User: The target is a HEPN domain-containing protein from Aestuariivivens: MKNQSTQLFEKAFKNLTEANKELYRPEEDIIAYSICKNSQMAIMNFLKGYLSKRGVNPDAYKTIDQLFDKCKTLNKNFEKIDLSNLNCTNHEMDSRYCHEVSKINTCFATANNLYAFLKDEKELTS
The starting nanobody is: QVQLQESGGGLVQAGGSLRLTCALSERTSSIYAMGWFRQPPGKEREFVASLNWGIESTHYTDSVKGRFTISRDNAENTLYLQMNSLKTEDTAVYYCAADAGGVLRRPSPEYYWGQGTQVTVSS

Predicted complex (target, then binder):
């Protein structure tokens, strides 16, 4: 039986994979909103997975900023992660503020860097 | 400073194979995408293949699918491109590229670039 942390990390990886797949579609078929939405969902689910692994209820936090701030209190190495180029980290994902996207490569790179950070810290597996 | 050096190019007959190698001067935790581009004679540099370390995915331009394989040895600072069933249309200067977590889809001056290796496929 998979625990909550493992399920959240798997969901995050699927989000990241979908963003990457979209980036490599033919240019006329690329949907920029989908890339940034999946990238930010990956970030949320990675942070939730980390909190769950540390015994913190991730449902207490609604935004990327809230999740990230809590992660930084648990592990200050999260300060190495730069989320400043994302456009809706202080809003819930369904808010209208999360529909505006201007930098698709930055969205994906941020999510991928968070994944690589967690992988290097050996946090993604049991 | 990351530096890339390609090798393994040369002259080969159509149907033949070559293996390109790209050596990195140093490993850095900020590089998560690497790949190959090529510049055919008289044409602009175009995407060939990429490998993303984070999600461990590979992508190929349609004209090389099934013939080329991109790979990397995690213990070594080396990226490979195995090119099989070569065609005269594959003649180009091949460039290795790397980026700090981005996606290698279009040529960009922001990438780290190698100096290129010539591949010539004769009929």
């Amino acid at each position: 039986m998979k625990n909550q942390s493992t399920q959240l990390f798997e969901k995050a990886f699927k989000n990241l994979t979908e963003a990457n797949k979209e980036l490599y579609r033919p240019e006329e078929d690329i949907i920029a909103y989908s890339i940034c939405k999946n990238s930010q969902m990956a970030i949320m689910n990675f942070l939730k997975g980390y909190l769950s692994k540390r015994g913190v209820n991730p449902d207490a936090y609604k935004t990327i900023d809230q999740l990230f701030d809590k992660c930084k209190t648990l592990n200050k190495n999260f300060e190495k992660i730069d989320l400043s180029n994302l456009n809706c980290t202080n809003h819930e994902m369904d808010s209208r503020y999360c529909h505006e996207v201007s930098k698709i490569n930055t969205c994906f790179a941020t999510a991928n860097n968070l994944y690589a950070f967690l992988k290097d810290e050996k946090e993604l597996t049991s | 400073q990351v530096q890339l050096q390609e090798s393994g190019g040369g002259l080969v007959q159509a149907g033949g194979s070559l293996r390109l190698t790209c050596a990195l001067s140093e490993r850095t935790s900020s590089i998560y995408a690497m790949g190959w581009f090529r510049q055919p004679p008289g044409k602009e540099r175009e995407f060939v293949a990429s490998l993303n370390w984070g999600i461990e995915s590979t992508h190929y331009t349609d004209s090389v699918k099934g013939r080329f394989t991109i790979s990397r040895d995690n213990a070594e600072n080396t990226l490979y491109l195995q090119m099989n069933s070569l065609k005269t249309e594959d003649t180009a200067v091949y460039y290795c590229a790397a980026d700090a977590g981005g996606v290698l889809r279009r040529p960009s001056p922001e990438y780290y670039w190698g100096q290129g290796t010539q591949v010539t496929v004769s009929s």
How does it sit on the target?

Expert: It has no reliably modelled position. Structures and outcomes here are computed, not measured, with each mutation's effect inferred from a predicted interface. Numbering runs sequentially along each chain, not by an antibody scheme.

User: What does p.Ser50Lys/p.Arg106Ser do to the nanobody?

Expert: It is predicted to diminish binding. A positive charge is added to CDR2 and another removed from CDR3, but neither design docks convincingly, so contacts cannot explain the loss.

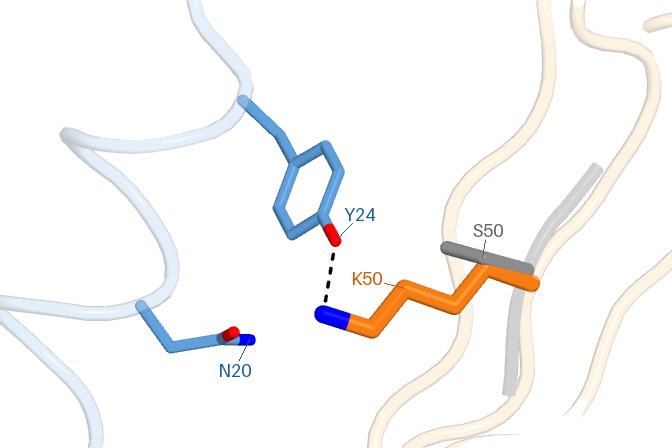
Here p.Ser50Lys is shown with the old side chain gray, the new one orange, and target Asn20 and Tyr24 blue. The close-ups each come from a single predicted structure, whose polar contacts are dashed; the text goes by what most predictions agree on, which may be fewer bonds.

User: And p.Arg105Glu?

Expert: This too is predicted to diminish binding relative to the start. It reverses a CDR3 charge, and the placement remains too uncertain to show why that matters.

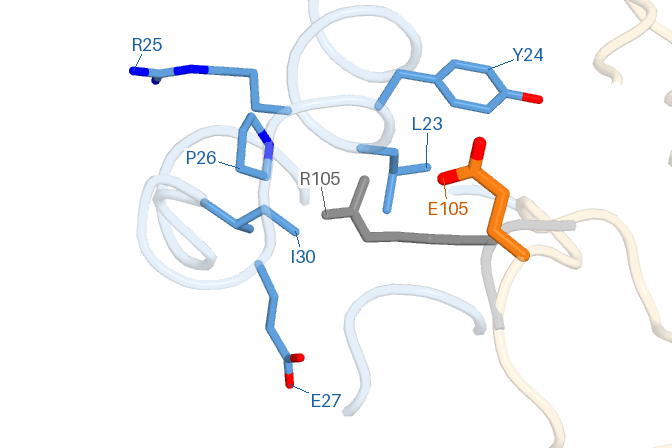
The mutation p.Arg105Glu with target Leu23 through Glu27 and Ile30.

User: What about p.Tyr32Trp/p.Glu56Asp/p.Arg105Ile?

Expert: Predicted binding diminishes, so the start stays. CDR1 gets a larger ring, CDR2 a shorter acid and CDR3 a hydrophobic residue in place of a charge, with no dependable contacts to interpret.

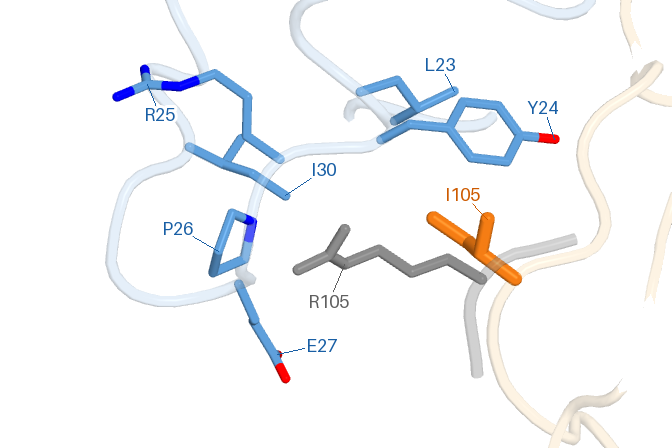
A view of p.Arg105Ile with target Leu23 through Glu27 and Ile30.

User: How does p.Tyr32Ser fare?

Expert: It is predicted to boost binding and becomes the best design so far. The nanobody now takes a defined position, with its Ser32 hydrogen bonding to target Asn112. A small polar side chain may fit against this helix where an aromatic ring does not.

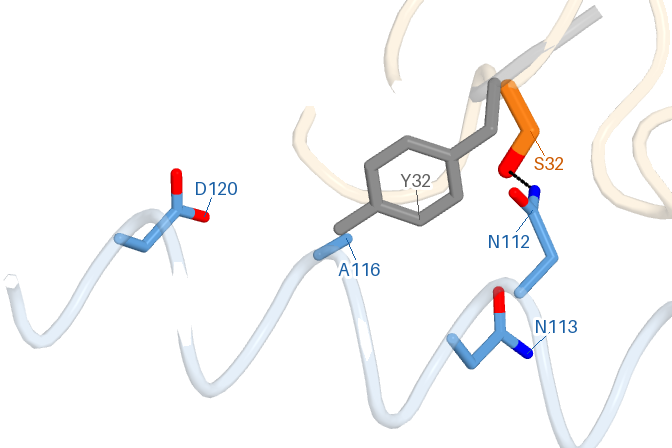
The mutation p.Tyr32Ser with target Asn112, Asn113, Ala116 and Asp120.

User: Building on that, what of p.His59Asn/p.Arg105His?

Expert: The pair is predicted to diminish binding. Binder His59 hydrogen bonds to target Asn20, binder Arg105 to the backbone of target Leu23 and Arg25, and both rest against target Tyr24. With the replacements, docking becomes uncertain again. Shorter side chains may not reach these partners, though neither mutation can be blamed alone.

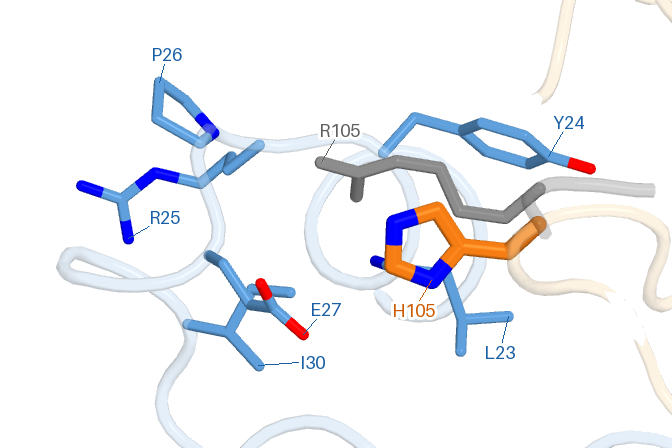
A view of p.Arg105His with target Leu23 through Glu27 and Ile30.

User: What happens with p.Asn52Thr/p.Arg106Lys?

Expert: Predicted binding is about unchanged, and neither is kept. Binder Asn52 only grazes the target, whereas threonine hydrogen bonds to target Asn20 and contacts Phe108. Lysine preserves arginine's salt bridge to target Glu27. Target Asn112 trades its bond to binder Ser32 for one to the Trp53 backbone, so gains and losses may cancel.

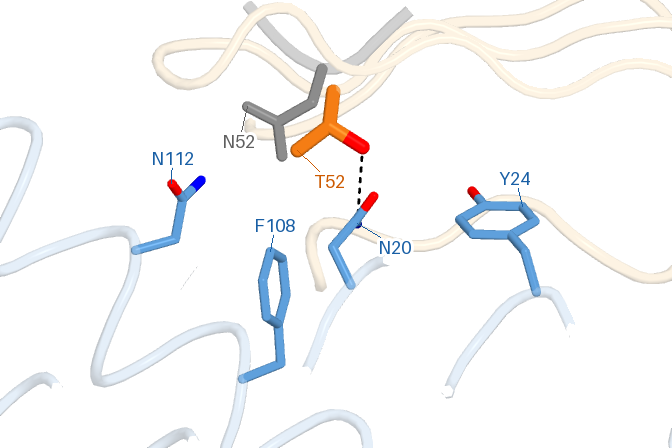
The mutation p.Asn52Thr with target Asn20, Tyr24, Phe108 and Asn112.

User: And p.Glu56Thr/p.Ser57His/p.Gly102Phe?

Expert: This design is predicted to diminish binding greatly, and it loses its defined placement. Beforehand, binder Glu56 has no stable partner, Ser57 hydrogen bonds to target Asn20, and Gly102 skims target Asn20, Tyr24, Phe108 and Asn112. The new rings may crowd the interface, but their effects are not separated.

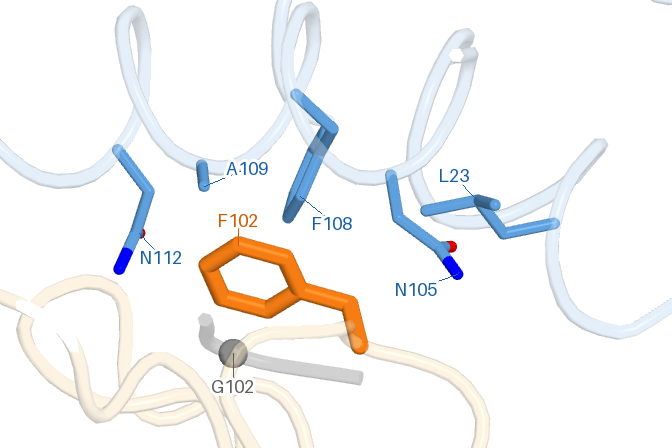
A view of p.Gly102Phe with target Leu23, Asn105, Phe108, Ala109 and Asn112.

User: What about p.Glu56Lys/p.Ser57Thr?

Expert: Binding is expected to stay about level, so the best design so far stands. Threonine keeps serine's hydroxyl and its bond to target Asn20. Lysine brings a like charge near target Lys119, which loses its bond to the binder's Gly54 backbone. A new contact between binder Val103 and target Asn105 may compensate.

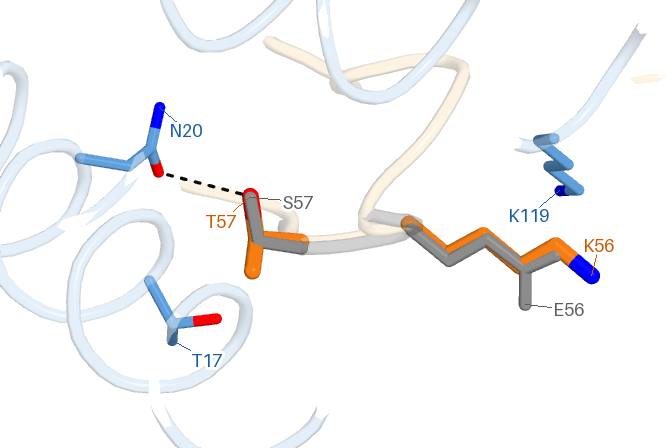
The mutations p.Ser57Thr and p.Glu56Lys with target Thr17, Asn20 and Lys119.

User: How does p.Gly54Ala/p.Gly101Asn/p.Gly102Lys compare?

Expert: It makes little difference to predicted binding and is not carried forward. Binder Ala54 retains the backbone bond to target Lys119 and adds packing against Tyr115. In CDR3, Asn101 only brushes the target, as glycine does, and Lys102 finds no lasting partner. Any benefit from one mutation could be masked by the others.

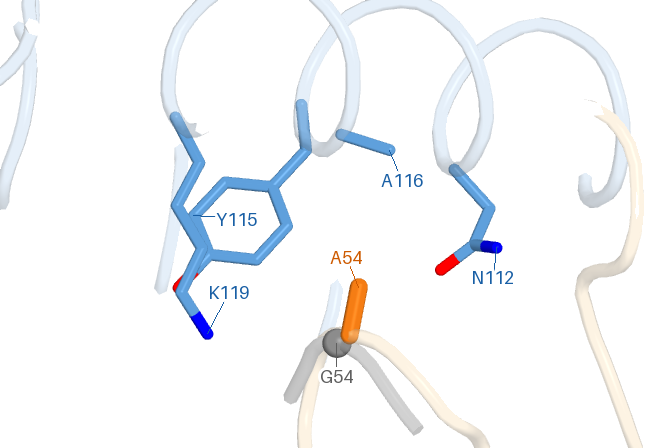
The mutation p.Gly54Ala with target Asn112, Tyr115, Ala116 and Lys119.

User: What does p.Gly101Pro/p.Arg105Pro do?

Expert: The prolines are predicted to diminish binding. Binder Pro101 presses against target Ala109, and Pro105 still meets target Tyr24 but cannot donate arginine's hydrogen bonds. The nanobody shifts: its Glu56 gains a salt bridge to target Lys119, while its Ser50 and Val103 lose their packing against target Tyr24 and Phe108, respectively. Proline's rigidity may reshape CDR3 unfavorably.

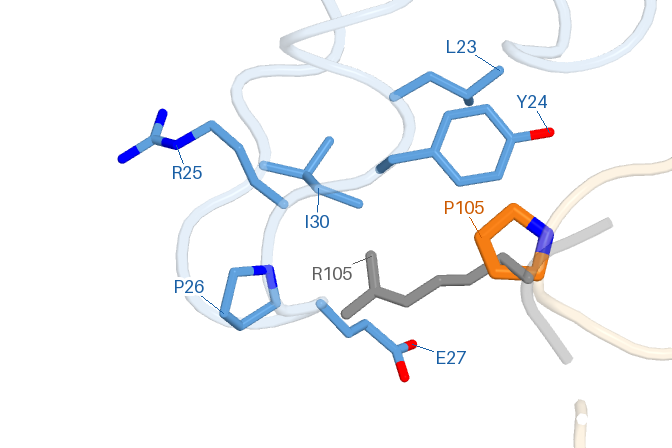
A view of p.Arg105Pro with target Leu23 through Glu27 and Ile30.

User: And p.Gly54Val/p.Leu104Val?

Expert: This pair is predicted to boost binding greatly, and both join Ser32 in the best design so far. Binder Val54 keeps the backbone bond to target Lys119 and lays a hydrophobic side chain against Tyr115 and Ala116, where glycine offers none. Binder Val104 makes the same backbone bond to target Tyr24 as leucine. The added packing is a plausible cause, though the mutations are not tested separately. The gain comes even though binder Arg105 loses its bonds to the target backbone.

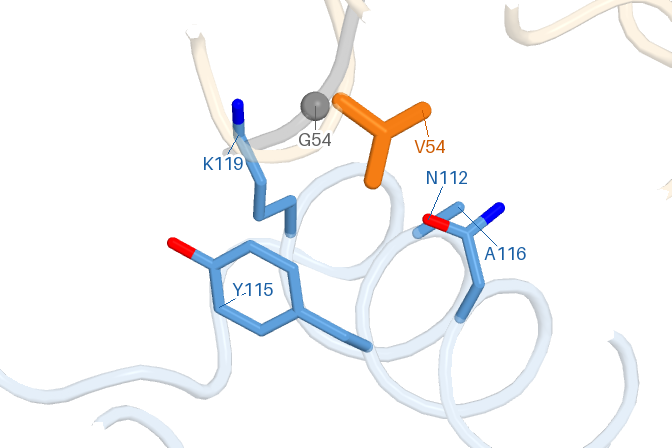
The mutation p.Gly54Val with target Asn112, Tyr115, Ala116 and Lys119.

User: From there, what about p.Ile55Leu?

Expert: Leucine is predicted to diminish binding. Both isomers touch target Phe13, Leu16, Asn20 and Tyr115, and binder Arg105 even regains its bonds to the target backbone, so the contacts do not explain the loss. Isoleucine's branching may simply fit this patch better.

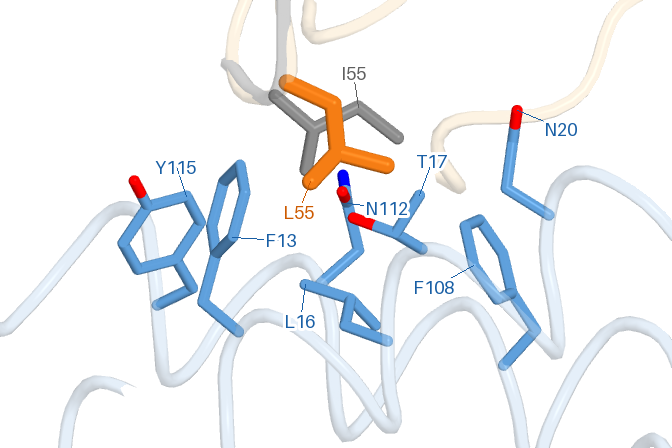
A view of p.Ile55Leu with target residues including Phe13, Leu16, Asn20 and Tyr115.

User: What if it comes as p.Ser30Arg/p.Ile55Leu/p.Gly101Arg?

Expert: Predicted binding again diminishes against the best design so far. Binder Leu55 additionally reaches target Phe108, Arg101 leans on target Ala109, and binder position 30 has no stable partner before or after. More contact evidently need not mean a better fit.

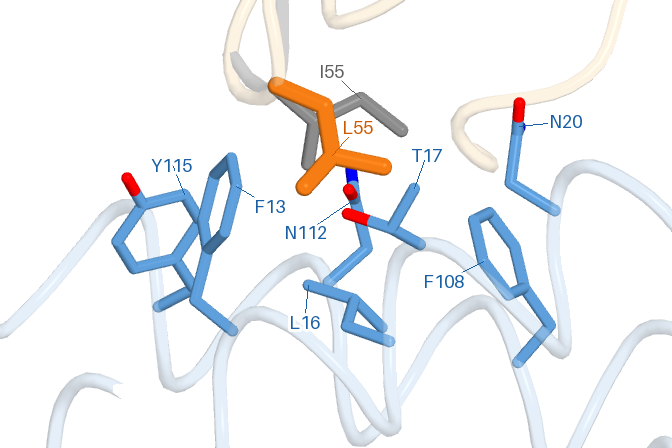
The mutation p.Ile55Leu with target residues including Phe13, Leu16, Phe108 and Tyr115.

User: How about p.Ser30Arg/p.Ser57Ile/p.Pro109Gly?

Expert: Together they are predicted to boost binding, and all are kept. Binder position 57 exchanges a hydrogen bond to target Asn20 for packing against Thr17, whose methyl group may suit isoleucine. Binder positions 30 and 109 make no consistent contact either way, but could affect loop shape, so the credit cannot be assigned.

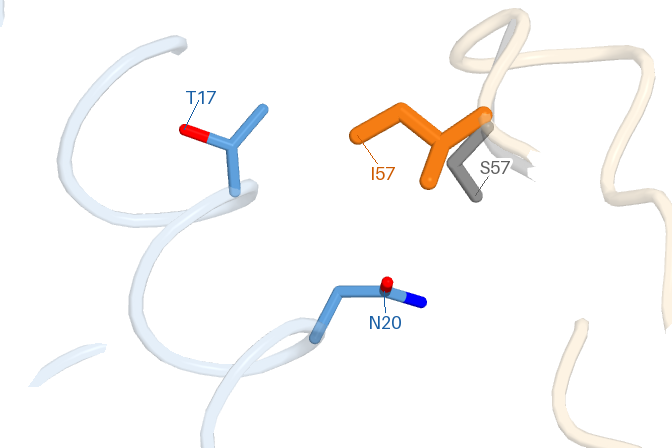
A view of p.Ser57Ile with target Thr17 and Asn20.

User: And adding p.Gly101Met?

Expert: That is predicted to diminish binding, so glycine stays. Binder Gly101 lightly touches target Phe108, Ala109 and Asn112, whereas methionine lies against target Asn105, Thr106 and Ala109. Added packing does not account for a loss; perhaps the loop benefits from glycine's small size or flexibility.

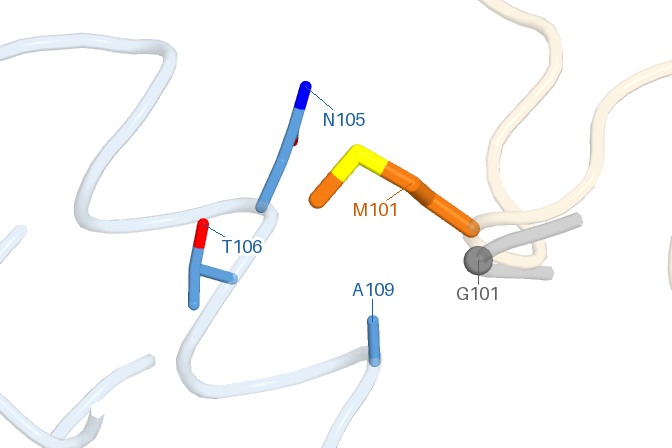
The mutation p.Gly101Met with target Asn105, Thr106 and Ala109.

User: Which design is best overall?

Expert: The one carrying p.Ser30Arg/p.Tyr32Ser/p.Gly54Val/p.Ser57Ile/p.Leu104Val/p.Pro109Gly, a set predicted to boost binding greatly over the start, with a confidently modelled interface. Its sequence is: QVQLQESGGGLVQAGGSLRLTCALSERTSRISAMGWFRQPPGKEREFVASLNWVIEITHYTDSVKGRFTISRDNAENTLYLQMNSLKTEDTAVYYCAADAGGVVRRPSGEYYWGQGTQVTVSS

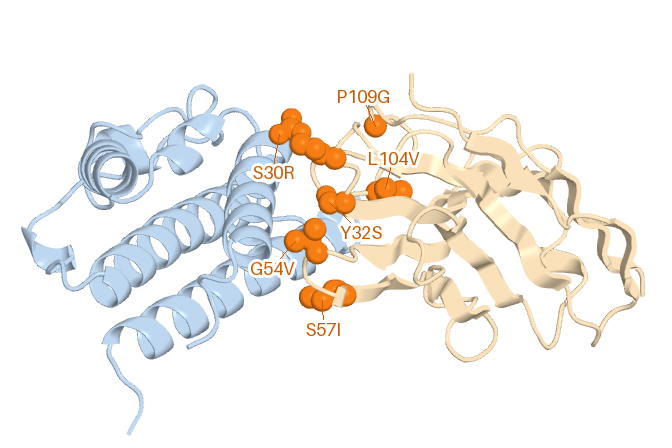
The whole final complex, with the target pale blue, the binder pale orange and side chains that differ from the start as orange spheres.

User: What does this target want from a binder?

Expert: The predictions favor branched hydrophobic residues in CDR2 against the target's helices: Val54 on target Tyr115 and Ala116, Ile55 on target Phe13, Leu16, Asn20 and Tyr115, and Ile57 on target Thr17. They also favor polar partners for the target's asparagines, with binder Ser32 and Asn52 bonding to Asn112, and binder His59 to Asn20.

Target Tyr24 is a hub, surrounded by binder Phe47, Ser50, His59, Val103 and Arg105 and hydrogen bonded to Ser50 and the Val104 backbone. Target Glu27 pairs with a positive residue at binder position 106, either arginine or lysine.

On the binder, the predictions argue against an aromatic ring at 32, leucine at 55 and methionine at 101. Every design replacing Arg105 also fares worse. CDR3 prolines at 101 and 105, arginine at 101, and rings at 57 and 102 look unfavorable too, although that evidence comes only from combined mutations.